Swapping side chains on a nanobody against mycoredoxin

The target is bacterial mycoredoxin: MIKMYTTSWCPDCVAAKTALKKKGLEFEEIDIEQTEGAAEYVMSVNGGRRSVPTLVYQGDAVSLSNFSRAKLDAYLEKHGLQGA

The starting nanobody, numbered sequentially along its chain, is: EVQLQASGGGLVQAGGSLRLSCAASGSLSHGYEMAWYRQSPGKERELVAKSDMYGIDYADSVKGRFTISNDAAKNTVDLQMNSLKPEDTAVYYCNAKYLGLRGGGYDIEEVWGQGTQVTVSS

A model of the two together, with the target as the first chain:
């Protein structure tokens, strides 16, 4: 299951969620302002930066901040997640 | 880089109204959330109301009495406080969280304004 670390007011997060939904991929949303420790985790995997959205699958974390479809597609292809 | 200036506090009798205003200087260009918090002596700072491009949220204790509004042309967020109670007495703080551009991406930044005293006499 893909995990996506988000904030509710972030346009890149909305774009990433929309793109995953259009591909029929399931994911768990983790709001870093509502989940204790989530912001710290995001910083730990992004070189100290509180960068959203951050995707995690099988221990591989990537920031999709400044979202583009190309960034998402590359991550999904790396993990063989190109649709249901 | 963003700075906040809060104003509009004062002394008012119970049942009265006050309007707080928070003006932002600097860029809030990509995505942001503005909020009002308050703090009474000996207590933790608590959320009163928050607003972003997707919605508005209020603390239960102020629902129906307080209204947050955003004026993008003036880069301000206001808190209209009606039916004030002595329990609303506190220092009120404006807060912003925003996406700052850094190195090809955006980071979450946070800034606080100076507090403004609201005192509601019984």
């Amino acid at each position: 299951m893909i995990k996506m670390y988000t904030t509710s007011w972030c346009p890149d997060c909305v774009a990433a969620k929309t793109a995953l939904k259009k591909k029929g991929l399931e994911f768990e949303e983790i709001d870093i302002e509502q989940t204790e420790g989530a912001a710290e985790y995001v910083m730990s995997v992004n070189g100290g930066r509180r960068s959203v959205p951050t995707l995690v699958y099988q221990g591989d974390a990537v920031s999709l901040s400044n979202f583009s479809r190309a960034k998402l597609d590359a991550y999904l292809e790396k993990h063989g997640l190109q649709g249901a | 880089e963003v700075q906040l200036q809060a104003s509009g506090g004062g002394l008012v009798q119970a049942g009265g109204s006050l309007r707080l205003s928070c003006a932002a200087s600097g860029s809030l260009s990509h995505g942001y959330e503005m909020a009002w918090y308050r703090q009474s002596p000996g207590k933790e700072r608590e959320l009163v109301a928050k607003s972003d491009m997707y919605g508005i949220d209020y603390a239960d204790s102020v629902k129906g009495r307080f209204t947050i509004s955003n004026d993008a042309a003036k880069n301000t967020v206001d808190l209209q406080m009606n039916s004030l109670k002595p329990e609303d007495t506190a220092v009120y703080y404006c807060n912003a969280k925003y996406l700052g551009l850094r190195g090809g991406g955006y980071d979450i930044e946070e800034v606080w304004g100076q507090g403004t005293q609201v005192t509601v006499s019984s």

Every structure and binding verdict here comes from computation, not measurement.

True or false: swapping Y to I at position 32 in the binder's CDR1 loop and L to R at position 99 in CDR3 boosts affinity? False; predicted affinity goes down. Y32 only grazes target W9, while L99 rests against target W9 and C10. The variant has no reliable pose. A charge may suit that nonpolar patch poorly, but either swap could be responsible.

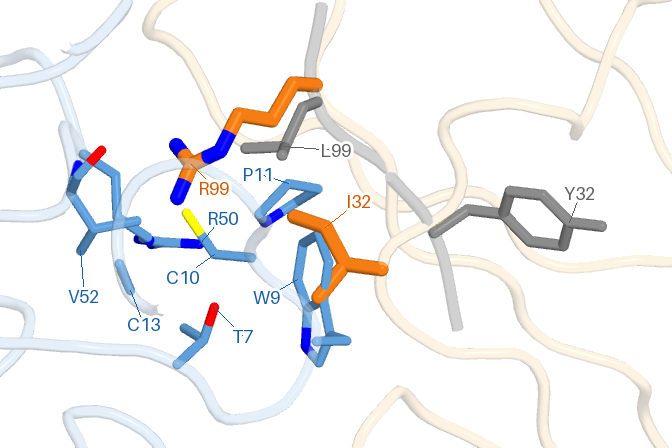
Y to I at position 32 and L to R at position 99, overlaid on the earlier pose near target W9 and C10, with old side chains gray, new ones orange and target residues blue. Dashes in these pictures mark polar contacts in a single prediction; a bond that most other predictions lack is treated as absent in the text.

Is Y to M at position 54 in CDR2, with Y to Q at position 106 in CDR3, beneficial, detrimental or neutral? Detrimental, the prediction says. Y54 covers target S8, W9 and V14, while Y106 leans on target N66 and hydrogen-bonds through its backbone to S65. Two broad rings become flexible chains, which may pack less well, and no dependable pose emerges.

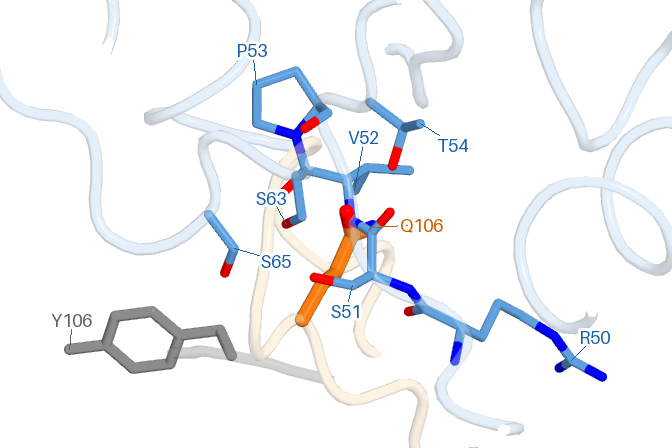
Y to Q at position 106, overlaid on the earlier pose near target S51 and S65.

What's the binding outcome of G to W at position 31 in CDR1 plus D to Q at position 107 in CDR3? A predicted reduction. G31 skims target W9 and P11, and D107 forms a salt bridge with target R49. The variant's placement is uncertain, but added bulk, lost charge or both could explain the drop.

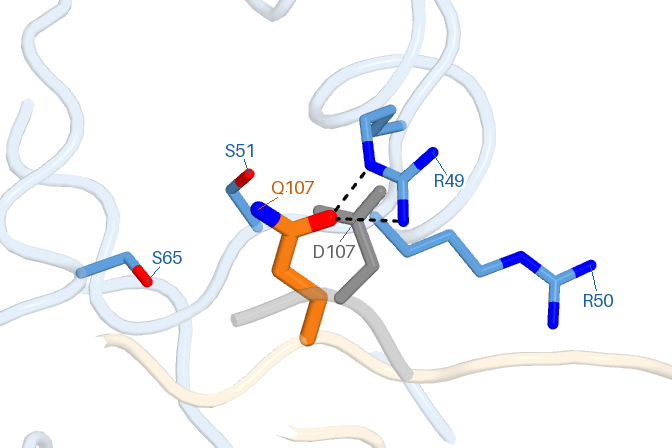
D to Q at position 107, beside target R49 and R50.

What is the net effect of L to D at position 99 alone? A net loss in modelled binding, with no trustworthy pose. Aspartate is charged and costly to strip of water, so it is probably a poor substitute for leucine against target W9 and C10.

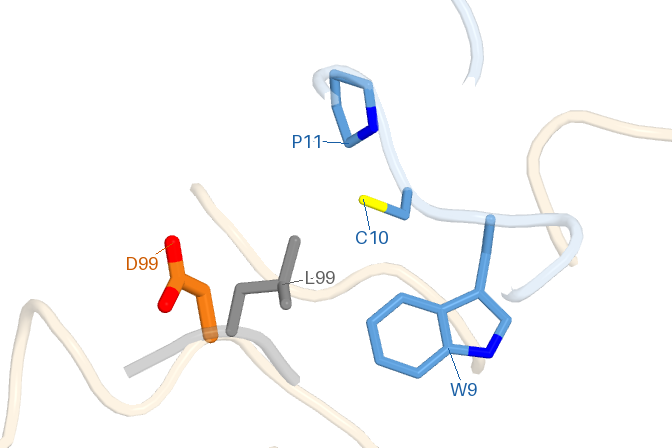
L to D at position 99, overlaid on the earlier pose near target W9 and C10.

Does Y to F at position 32 outperform the current lead, still the starting design? No, it is predicted to underperform. The swap removes only a hydroxyl, yet the binder can no longer be placed with confidence. Y32's faint contact with target W9 does not explain this.

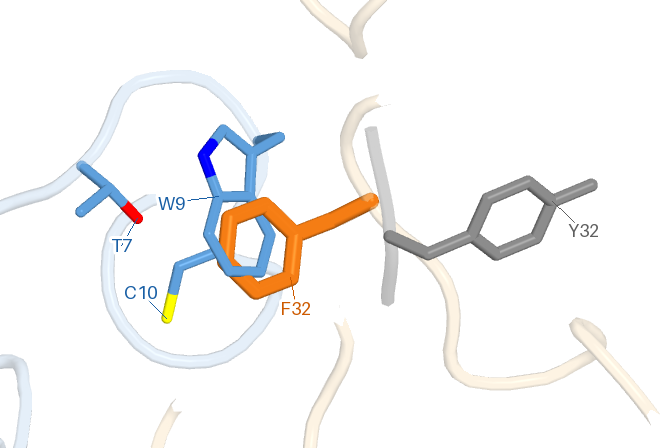
Y to F at position 32, overlaid on the earlier pose near target T7 and W9.

Do Y to L at position 106 and D to L at position 107 do anything to binding? Yes, they are expected to weaken it. The binder gives up both its ring against target N66 and its charge pairing with target R49, and its pose becomes uncertain. Two leucines may be too greasy for these polar partners.

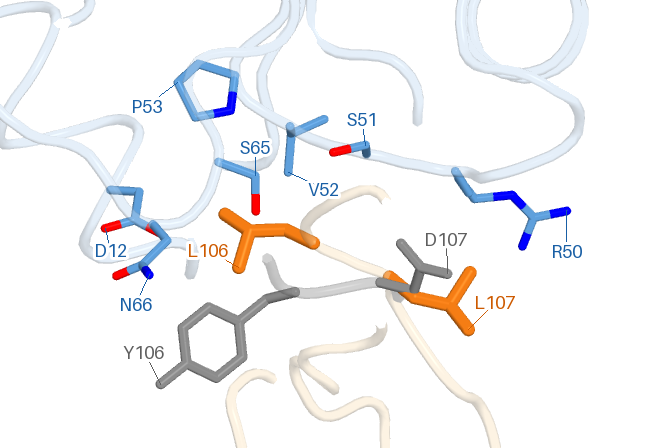
Y to L at position 106 and D to L at position 107, overlaid on the earlier pose near target R50, S65 and N66.

True or false: Y to L at position 54 raises affinity? False; computed affinity falls, and no convincing pose remains. Leucine keeps the hydrophobicity but lacks the flat ring that lies against target S8, W9 and V14. Shape and reach seem to matter, which also fits the earlier methionine variant.

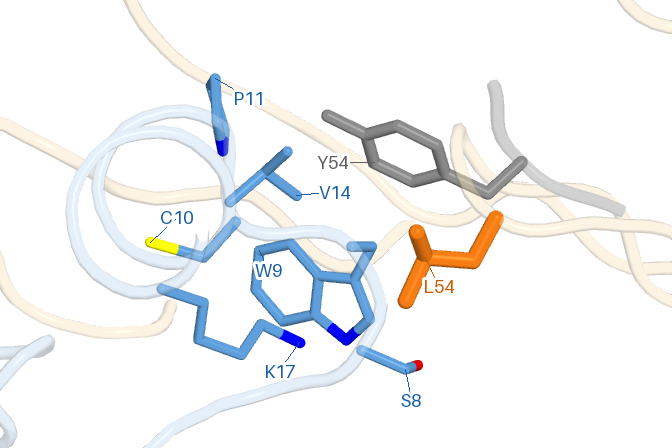
Y to L at position 54, beside target S8, W9 and V14.

Would you label D to P at position 107 beneficial, detrimental or neutral? Detrimental to predicted binding. Proline cannot make the salt bridge to target R49, and it constrains the backbone next to binder I108, which hydrogen-bonds to the backbone of target R50. Either could matter, and the variant's pose is too uncertain to tell.

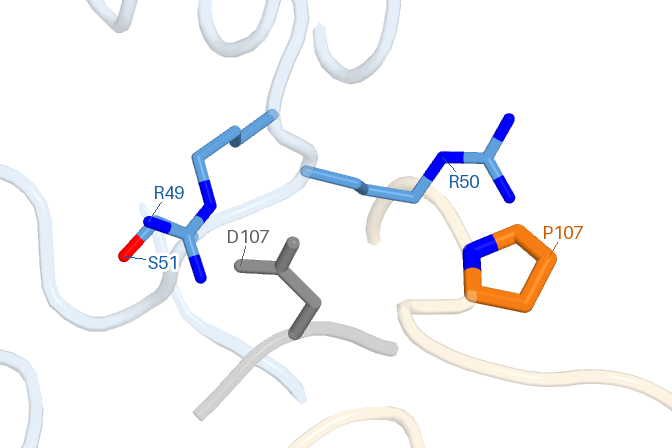
D to P at position 107, overlaid on the earlier pose near target R49 and R50.

What comes of L to W at position 99 with G to D at position 103, both in CDR3? A reduction in computed binding, with no settled pose. G103 only brushes target R49, whereas L99 fits against target W9 and C10. Tryptophan may be too large there, though its effect is not isolated.

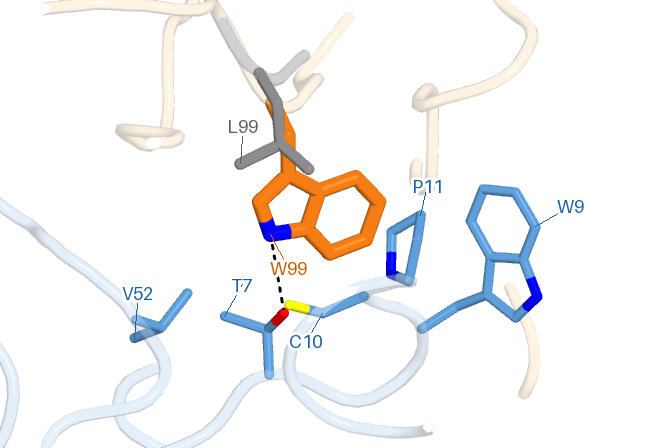
L to W at position 99, beside target W9, C10 and P11.

What is the net effect of H to R at position 30 in CDR1 and G to E at position 103? Essentially none on predicted binding. H30 hardly reaches target P11 and D12, but R30 forms a salt bridge with D12. E103, like the glycine, only skims target R49. Binder L99 meanwhile loses its packing against target C10, perhaps offsetting the new bridge. The starting design remains the current lead.

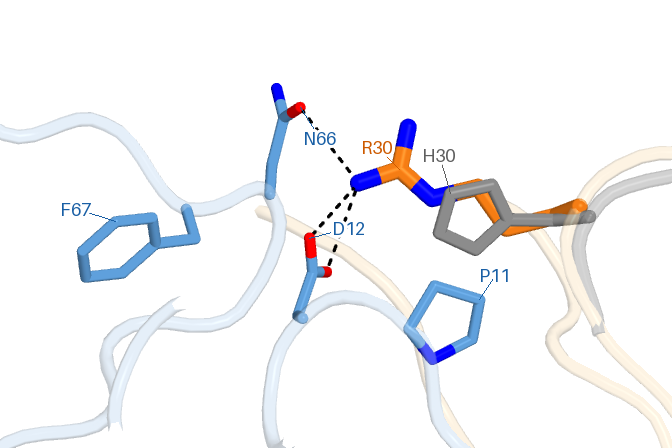
H to R at position 30, beside target P11 and D12.

Is it fair to say that D to S at position 52 in CDR2 outperforms the current lead? Yes, it is predicted to bind better, and the swap is kept. D52 presses against target W9, whereas S52 touches it only lightly in this variant. The gain plausibly comes from removing a charge beside the ring.

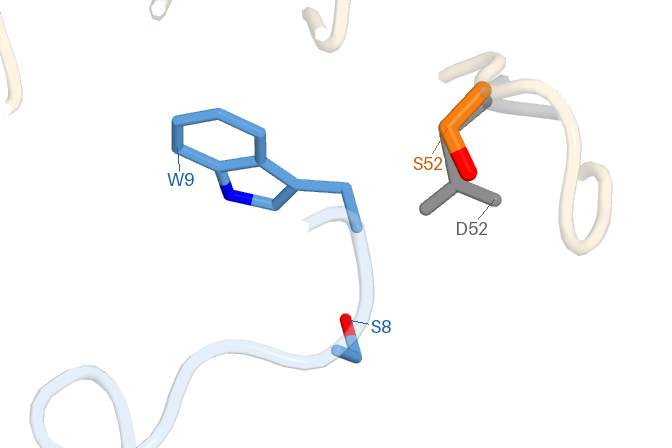
D to S at position 52, beside target S8 and W9.

Do E to L at position 33 in CDR1 and G to A at position 100 in CDR3 change binding at all? Yes, they strengthen it in the model, and both carry forward. The binder's E33 sits against target W9 but close to the target's own E33, a like charge. Leucine keeps the packing and presumably relieves the repulsion. Position 100 has no consistent target contact before or after, though alanine could help by shaping the loop.

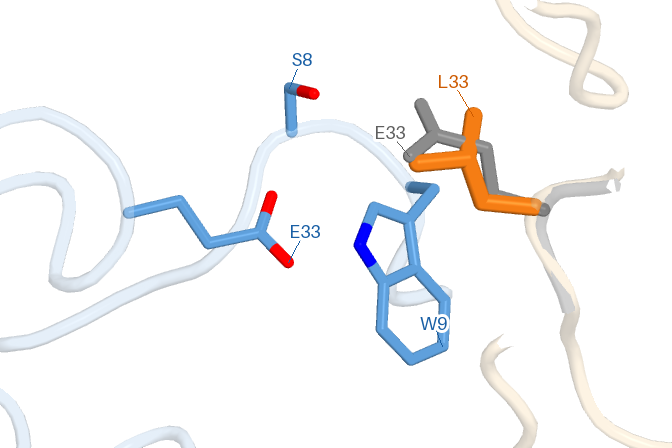
E to L at binder position 33, beside target W9 and E33.

True or false: Y to F at position 32 with G to L at position 104 in CDR3 boosts affinity? False; predicted affinity stays about level, and neither swap is kept. Position 32 still grazes target W9. G104 only brushes target S65, N66 and K71 in the current lead, while L104 makes a backbone hydrogen bond to N66, and binder R102 regains one to target R49. These bonds may offset a cost of F32, or the current lead may tolerate it better than the starting design does.

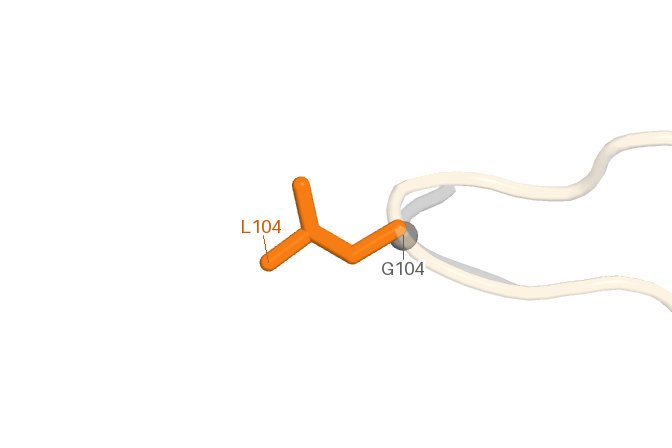
G to L at position 104, with no target residue close enough to draw.

Which label fits G to F at position 31: beneficial, detrimental or neutral? Detrimental, with a large predicted loss and no reliable pose. Glycine just skims target W9 and P11, so a ring may crowd them or distort CDR1. The earlier variant with tryptophan here fits that reading.

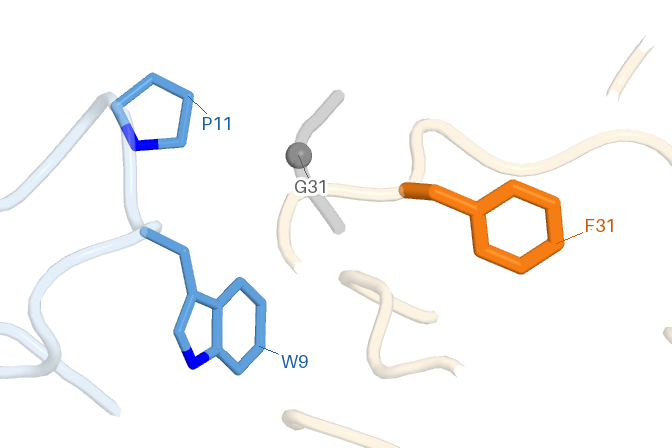
G to F at position 31, overlaid on the earlier pose near target W9 and P11.

What's the binding outcome of G to L at position 105 in CDR3? A predicted improvement, making this the current lead. Glycine scarcely meets target S65 and N66, whereas leucine settles against target R49 and S63, probably filling unused space. The binder gains hydrogen bonds involving backbone, from R102 to target R49 and from D107 and I108 to target R50, although D107 loses its salt bridge.

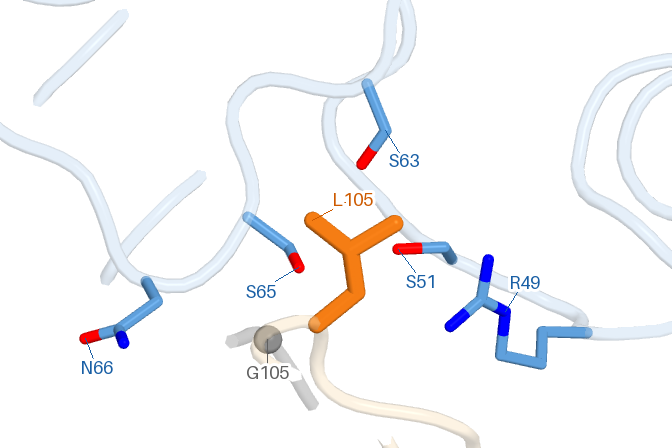
G to L at position 105, beside target R49, S63 and S65.

What is the net effect of G to D at position 104 with Y to H at position 106? A net gain in modelled binding, and both swaps stay. Position 104 goes from glancing contact to backbone hydrogen bonds with target N66 and K71. H106 keeps tyrosine's backbone bonds to target S51 and S65 and its packing against N66, and adds hydrogen bonds to target D12 and the N66 backbone. Binder D107 recovers its salt bridge and I108 packs against target V52, while their newly gained bonds to R50 disappear. Polar residues seem to suit this patch, but neither swap can take sole credit.

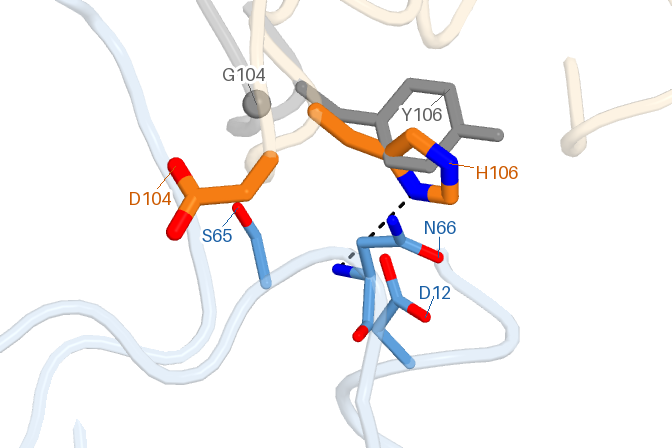
G to D at position 104 and Y to H at position 106, beside target D12, S65 and N66.

Does Y to L at position 98 in CDR3 outperform the current lead? No, it is predicted to bind less well and is dropped. Both residues make only marginal contact with target W9, so the contacts leave the loss unexplained. Tyrosine might help support the loop.

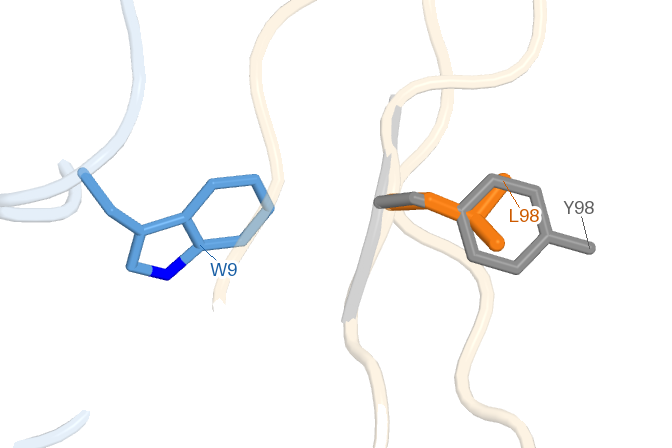
Y to L at position 98, beside target W9.

The best design carries L33, S52, A100, D104, L105 and H106, and is predicted, with a confidently modelled interface, to bind far better than the start: EVQLQASGGGLVQAGGSLRLSCAASGSLSHGYLMAWYRQSPGKERELVAKSSMYGIDYADSVKGRFTISNDAAKNTVDLQMNSLKPEDTAVYYCNAKYLALRGDLHDIEEVWGQGTQVTVSS

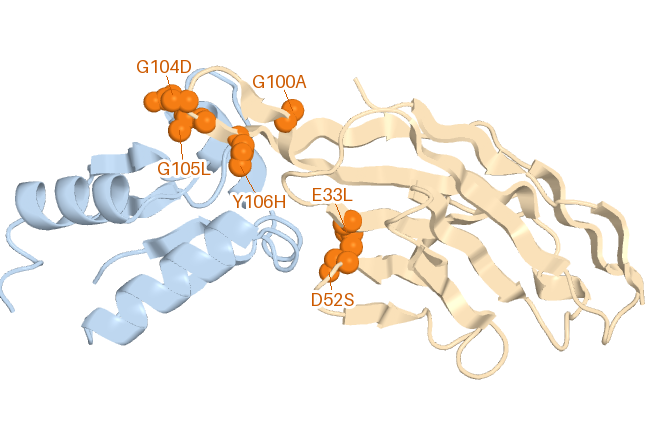
The whole final complex, with the target pale blue, the binder pale orange and side chains that differ from the start as orange spheres.

The predictions favor a largely nonpolar surround for target W9: leucines at binder positions 33 and 99, tyrosine at 54, isoleucine at 108 and a small, neutral serine at 52, which also rests against W9 in the final complex. Binder K97 joins this packing while pairing its charge with target E33.

Along CDR3, they favor leucine at 105 and aspartate at 107 against target R49, and the polar pair D104 and H106 around target N66, with histidine reaching target D12. Backbone hydrogen bonds from binder R102 and I108 to target R49 and R50 complete the contact.

They argue against acidic side chains beside target W9, bulky rings at binder position 31, and giving up Y54, Y98, L99 or D107. Y32 is also safest left alone, and an added salt bridge or hydrogen bond does not always bring a predicted gain.